A binder at this site on the DUF2200 domain-containing protein from Staphylococcus faces mixed chemistry. Tyrosine rings and aliphatic side chains lie beside acids and bases, so covering the greasy surface risks stripping water from charged groups that then need new partners.

The target sequence is: MAYHIYHVEVNEVYPYYMRKMNKVGSTYQDVNEIICWLTGYSQDMLESNLKNGTTFEMFFKQAPHLNPQRKKIKGIICGERIEEMEPSLMKEIRYLDKMIDERSRGRSMKQIFREG

The starting design, a 75-residue minibinder, is: MPEAARLLAAMTPEERAEARRVVAEALGTPDESALIALGAAVEGDLDVSPTQAFLYHMIVKEMARILERGRRRRQ

Structure prediction before any mutation:
Amino acid sequence: MAYHIYHVEVNEVYPYYMRKMNKVGSTYQDVNEIICWLTGYSQDMLESNLKNGTTFEMFFKQAPHLNPQRKKIKGIICGERIEEMEPSLMKEIRYLDKMIDERSRGRSMKQIFREG
Amino acid sequence: MPEAARLLAAMTPEERAEARRVVAEALGTPDESALIALGAAVEGDLDVSPTQAFLYHMIVKEMARILERGRRRRQ
């Protein structure tokens, strides 16, 4: 049997994003802003997908607008250098992991959103 | 998650090694060394990504399930 994060519901991982953010005194607001920036979901759409048990695969497939600035995200996460990864759903998930990690290390929201 | 921590604490080192080996085989891909390293990072309270922490906890739950099945067959 092969285990794939793609079939995991986003709401199952969401508490892990929250736990990581507790270190900077932030809550669900920063997590939600990062996810919405990355995917183009509104806050209401994100909350609906969390409530309805949307999987990572469907969540990213149905994303209204994957932010093209995400391609500026570079560096190591989960032992891999993101910019060296082939385009894939896994790479999209790693962008999210990297942004959460950057925030948990004290980087500002402006820095992680790659607006420059 | 308290469930994963409780399940892990109920295993002997030998049970953990056996269950980890079985899970690595069942997954068909994970390098057993990578699973051991991830476990050490999570158990040592090292900084891991949210998806790494989630994956490890799911693996611990599967390890516990495998061991429980084996215990029932022996009883």

All structures here are predicted, and every verdict on binding is computed from them rather than measured. Each mutant swaps binder residues in the running best, and its swaps carry forward only if it takes that design's place.

The first mutant is His57→Arg/Met58→Asn, in the binder's fourth helix, where His57 hydrogen-bonds to target Tyr16 and Met58 rests on target Tyr3. Computed binding is far tighter, making this the running best. Arg57 lies against Tyr16, and Asn58 hydrogen-bonds to the backbone of target Ala2. Elsewhere, binder Val22 and Glu25 reach Tyr3, and binder Asp45 pairs with target Lys23. The broader interface may explain the gain, though neither swap can be credited alone.

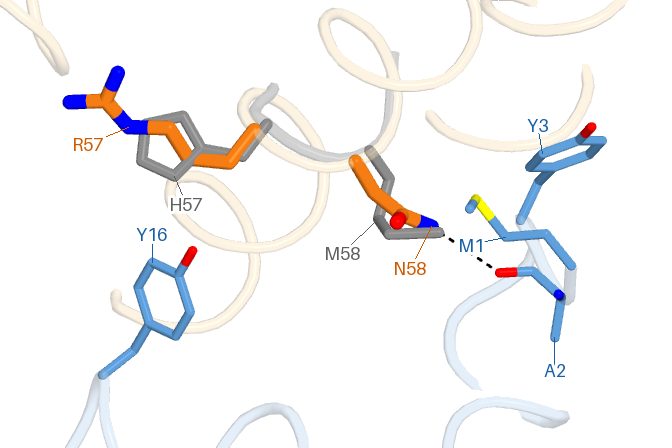
His57→Arg/Met58→Asn with target Met1, Ala2, Tyr3 and Tyr16; old side chains are gray, new ones orange and target residues blue. Only one of the repeated predictions is pictured each time, with dashes for its possible hydrogen bonds; the text follows the consensus of the predictions, so the two can differ.

Asp47→Ile/Asn58→Val replaces a loop aspartate salt-bridged to target Lys20 and Arg105, along with the asparagine bonded to target Ala2. Engineered into the running best, the pair roughly preserves predicted binding and is not kept. Ile47 leans on Arg105, Val58 meets target Met1 and Tyr3, and binder Lys61 reaches Met1. Added packing, and relief from the like charge of nearby target Asp101, may offset the lost polar bonds.

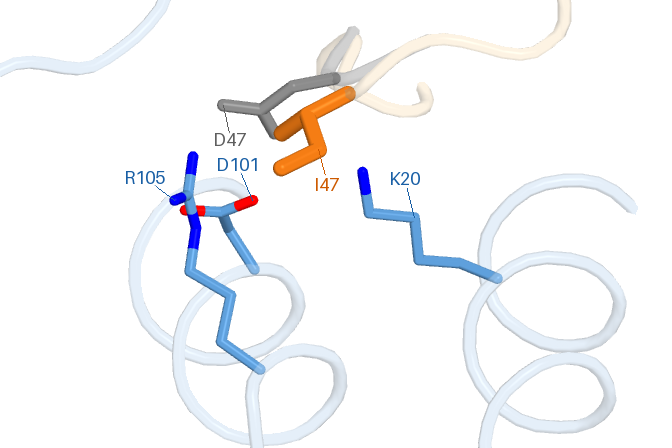
Asp47→Ile with target Lys20, Asp101 and Arg105.

Pro50→Ile alters the start of helix 4, where proline sits against target Tyr16 and Tyr17. Binding drops sharply in the model. Isoleucine touches both rings and target Lys20, but binder Asp45 loses its salt bridge and binder Val48 its backbone hydrogen bond. The branched side chain probably nudges the preceding loop out of place.

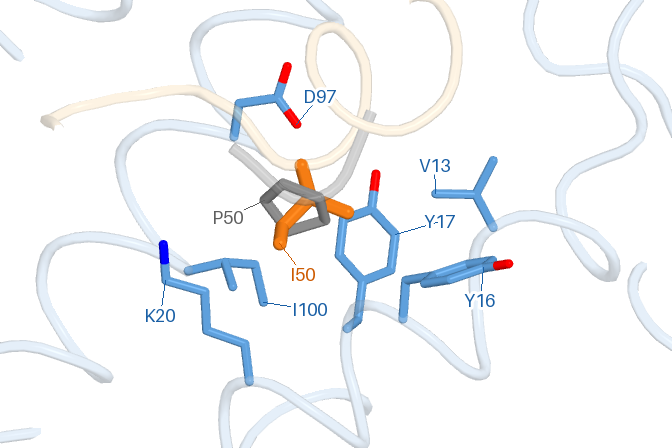
Pro50→Ile with target Tyr16, Tyr17, Lys20 and Asp97.

In Phe54→Asp/Glu62→Asp, both in helix 4, the original phenylalanine covers target Val8, Glu12, Val13 and Tyr16, while the glutamate hydrogen-bonds to target Tyr3. The predicted outcome is a greatly destabilized complex. No reliable placement emerges, so new contacts are unknown. A carboxylate facing a largely nonpolar patch and acidic Glu12 is a plausible cause, though shortening Glu62 may contribute.

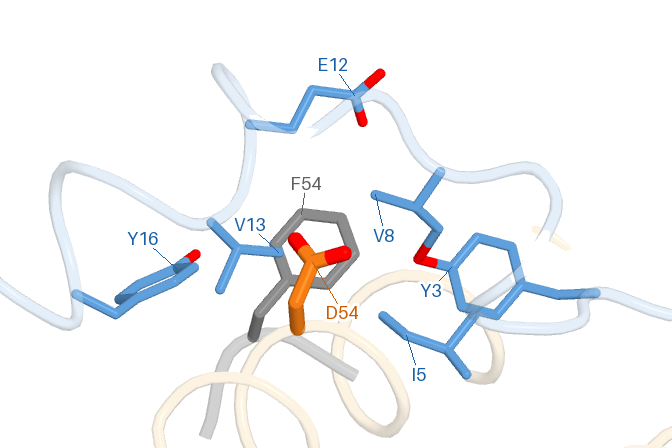
Phe54→Asp with target Val8, Glu12, Val13 and Tyr16.

Phe54→Lys offers that same patch a positive charge in place of the ring. The swap is predicted to reduce affinity. Lysine forms a salt bridge with target Glu12 and still touches target Val13 and Tyr16, but misses Val8. An ion pair apparently cannot replace broad aromatic packing here.

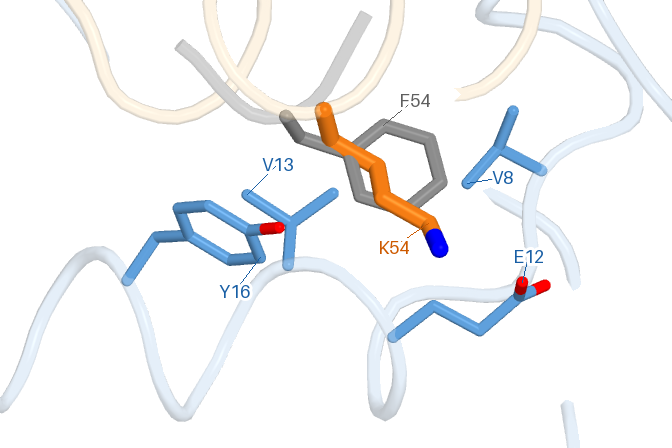
Phe54→Lys with target Val8, Glu12, Val13 and Tyr16.

Pro50→Arg puts a long, charged side chain where proline meets target Tyr16 and Tyr17. Computed binding is far weaker. The binder finds no trustworthy position, and a reasonable inference is that arginine lacks room.

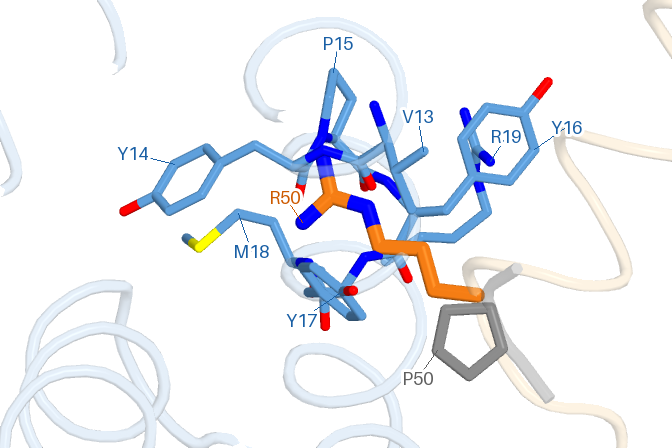
Pro50→Arg, laid onto the earlier design's pose, with target Val13 through Arg19.

Val48→Tyr/Thr51→Glu changes a loop valine whose backbone hydrogen-bonds to target Lys20, and a helix 4 threonine that touches target Ile5 and hydrogen-bonds to target Asp97. Built into the running best, the pair greatly loosens predicted binding. There is no dependable structure to inspect, but glutamate could repel Asp97 and tyrosine could crowd the loop.

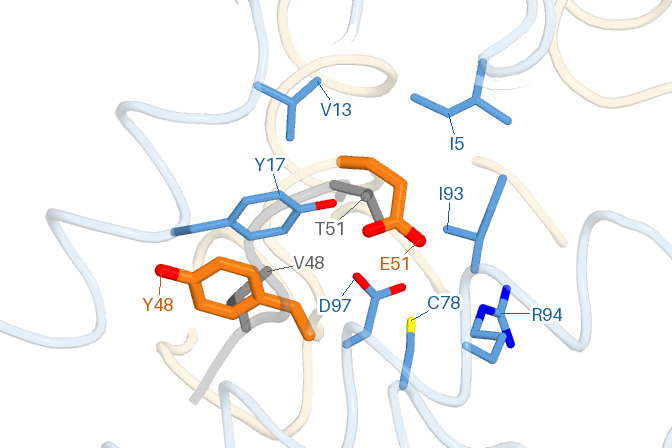
Val48→Tyr/Thr51→Glu with target Ile5, Ile93, Arg94 and Asp97.

Phe54→Tyr/Glu62→Asp adds a hydroxyl to the ring beside target Glu12 and shortens the acid bonded to target Tyr3. Modelled binding drops. Tyr54 keeps the ring's contacts and hydrogen-bonds to Glu12, but Asp62 has no lasting partner, and binder Val22, Glu25 and Ala26 all leave Tyr3. Releasing Tyr3 seems the likelier cost, although the swaps are not tested separately.

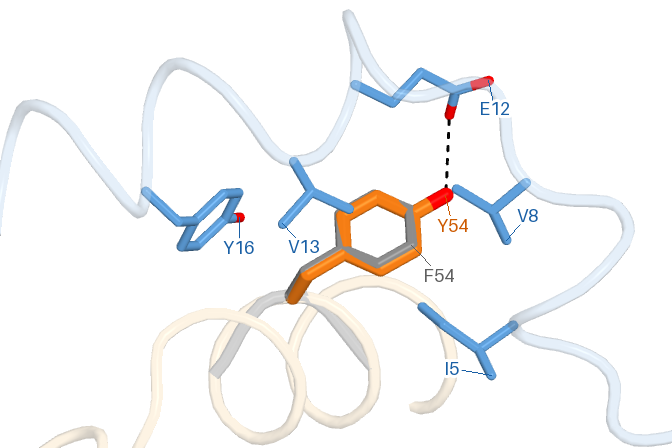
Phe54→Tyr with target Ile5, Val8, Glu12, Val13 and Tyr16.

Asp47→Tyr/Arg57→Trp substitutes aromatics for the aspartate bridging target Lys20 and Arg105 and the arginine lying on target Tyr16. The expected result is a much less stable complex. Tyr47 rests on target Asp101 and Arg105, Trp57 only grazes Tyr16, and the binder shifts, its second helix losing target Tyr3. Since isoleucine was tolerated at 47 in another pairing, bulk may matter more than the missing salt bridges.

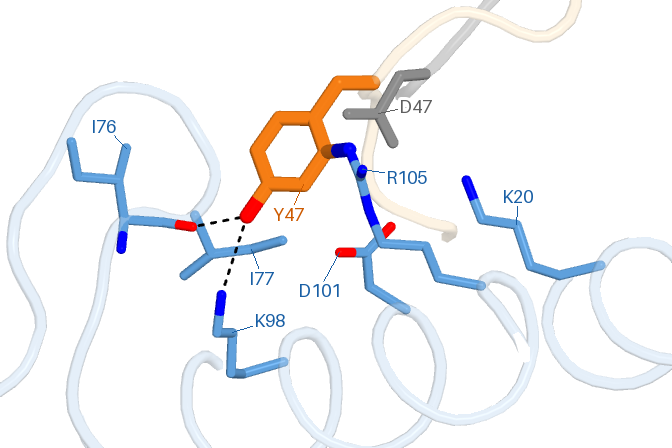
Asp47→Tyr with target Lys20, Ile77, Asp101 and Arg105.

Pro50→Ala trims the residue against target Tyr16 and Tyr17 to a methyl side chain. The prediction marks it as affinity-enhancing, and it becomes the running best. Alanine still touches both tyrosines, and binder Thr51 gains a backbone hydrogen bond to target Asp97. Unlike isoleucine or arginine, alanine removes the proline ring without adding bulk, probably letting the helix's first turn settle against that acid.

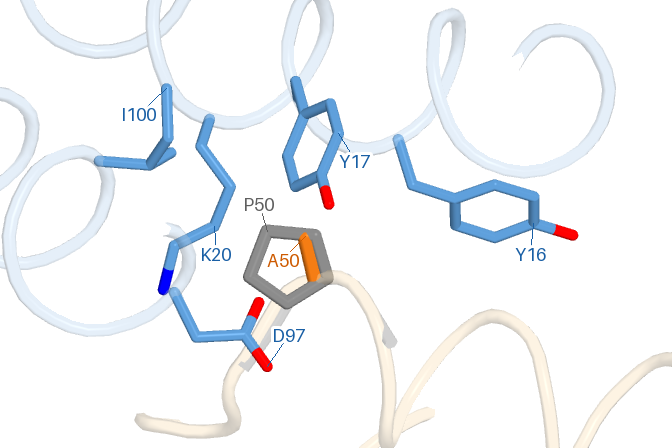
Pro50→Ala with target Tyr16, Tyr17, Lys20 and Asp97.

Asp45→Leu/Val48→Leu changes the loop residues that supply a salt bridge to target Lys23 and a backbone bond to target Lys20. The computation gives far weaker binding. Leu48 retains the backbone bond, while Leu45 makes no consistent contact. The lost ion pair is the visible suspect, but extra bulk at 48 may also count.

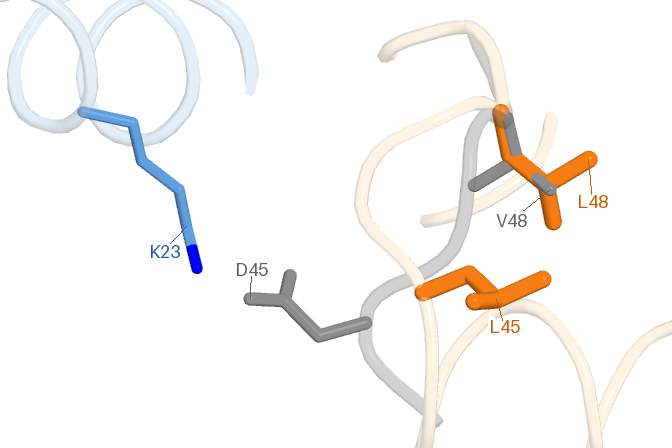
Asp45→Leu/Val48→Leu with target Lys23.

Ser49→Pro/Asn58→Met replaces a loop serine touching target Ile77 and Asp97, and restores methionine where asparagine bonds to target Ala2. The pair is predicted to stabilize the complex and joins the running best. Pro49 nestles against target Ile77 and Cys78, and Met58 returns to target Tyr3. New backbone hydrogen bonds link binder Ala50 to Asp97 and binder Glu25 to Tyr3. Proline may stiffen the loop in a useful shape, but its share of the gain is unknown.

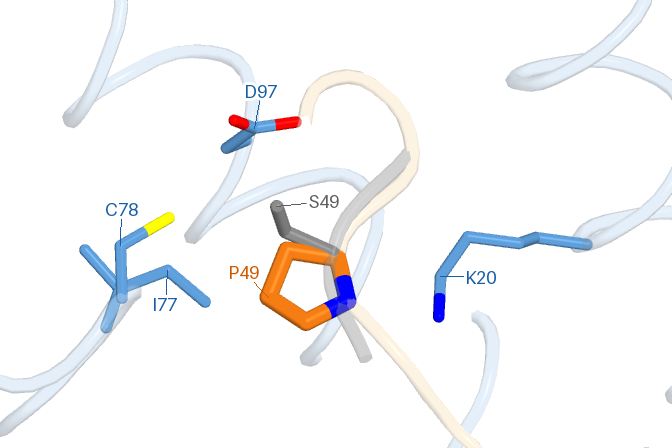
Ser49→Pro with target Lys20, Ile77, Cys78 and Asp97.

Gln52→Phe places a ring where a helix 4 glutamine touches target Cys78. Introduced into the running best, it leaves predicted binding about the same and is set aside. Phenylalanine keeps Cys78 and adds target Arg94, so the contacts alone do not explain the lack of benefit.

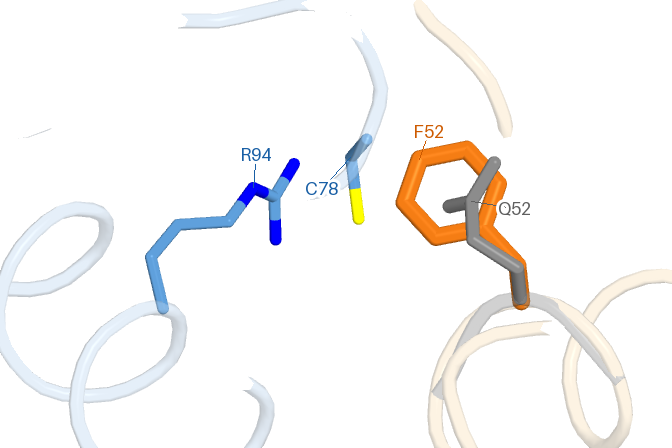
Gln52→Phe with target Cys78 and Arg94.

Thr51→Trp enlarges the residue that contacts target Ile5 and bonds to target Asp97 through side chain and backbone. Binding falls, according to the model. Tryptophan reaches target Ile5, Val8, Val13, Phe56 and Ile93, but gives up the Asp97 bonds, while helix 2 loses some hold on target Tyr3 and His4. The added nonpolar packing apparently fails to repay those losses.

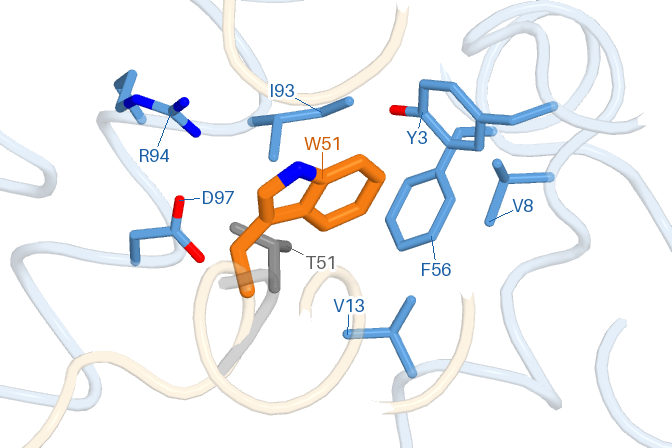
Thr51→Trp with target Val8, Val13, Phe56, Ile93 and Asp97.

Glu25→Ser/Val48→Ser shortens a helix 2 glutamate that hydrogen-bonds to the backbone of target Met1, Ala2 and Tyr3, and replaces the valine bonded to target Lys20. The pair is predicted to be strongly affinity-reducing. Ser25 finds no stable partner, and the binder moves, with Ser48 bonding to target Arg94 and Asp97. Serine is probably too short to hold the target's N-terminus, though the rearranged loop contacts could also be responsible.

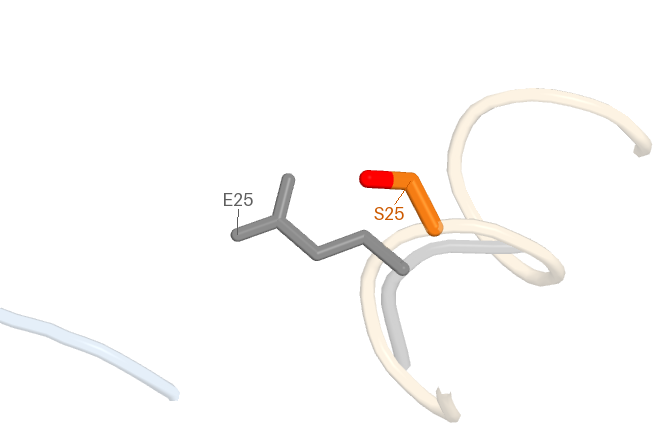
Glu25→Ser, with the old binder laid onto the new pose and no target residue near enough to draw.

Leu46→Glu/Glu62→Arg changes a loop leucine that only brushes target Lys23 and the glutamate bonded to target Tyr3. Computed binding is essentially unaltered, so the running best stands. Glu46 remains marginal, and Arg62 both lies against Tyr3 and hydrogen-bonds to it. Reach seems to matter more than charge at 62.

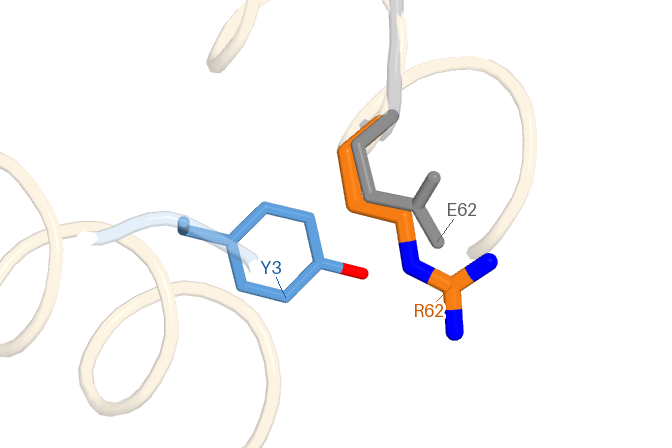
Glu62→Arg with target Tyr3.

The overall best design is Ser49→Pro/Pro50→Ala/His57→Arg, with position 58 back at its original methionine. Its interface is confidently modelled, and its predicted binding is far better than the starting design's.

Its sequence is: MPEAARLLAAMTPEERAEARRVVAEALGTPDESALIALGAAVEGDLDVPATQAFLYRMIVKEMARILERGRRRRQ

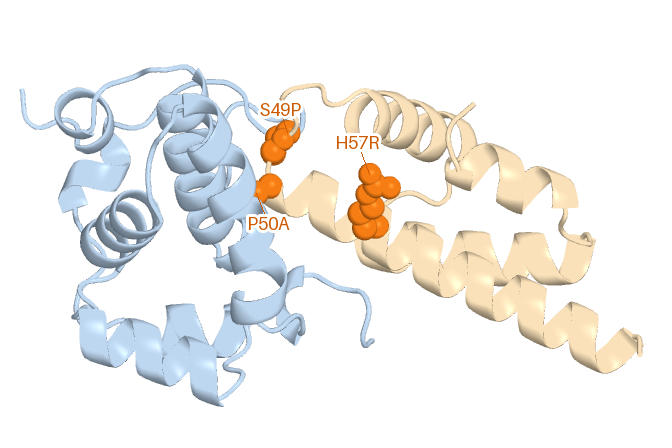
The final complex, with the target pale blue, the binder pale orange and side chains that differ from the start as orange spheres.

For this target, the predictions favor an interface carried by binder helix 4 and the loop before it. They prefer a small residue at 50 against target Tyr16 and Tyr17, threonine at 51 to hydrogen-bond with target Asp97, and phenylalanine at 54 over target Val8 and Val13. Paired swaps give less direct support to binder Pro49, Arg57 and Met58, to valine at 48, and to an acid at 45 facing target Lys23. Around target Tyr3, they favor glutamate at 25 and a long hydrogen-bonding side chain at 62. Binder positions 46 and 52 appear more forgiving. The changes to avoid are bulk at 50 or 51, charge at 54, large aromatics at 47 and 57 together, and shortening the side chains that reach the target's N-terminus.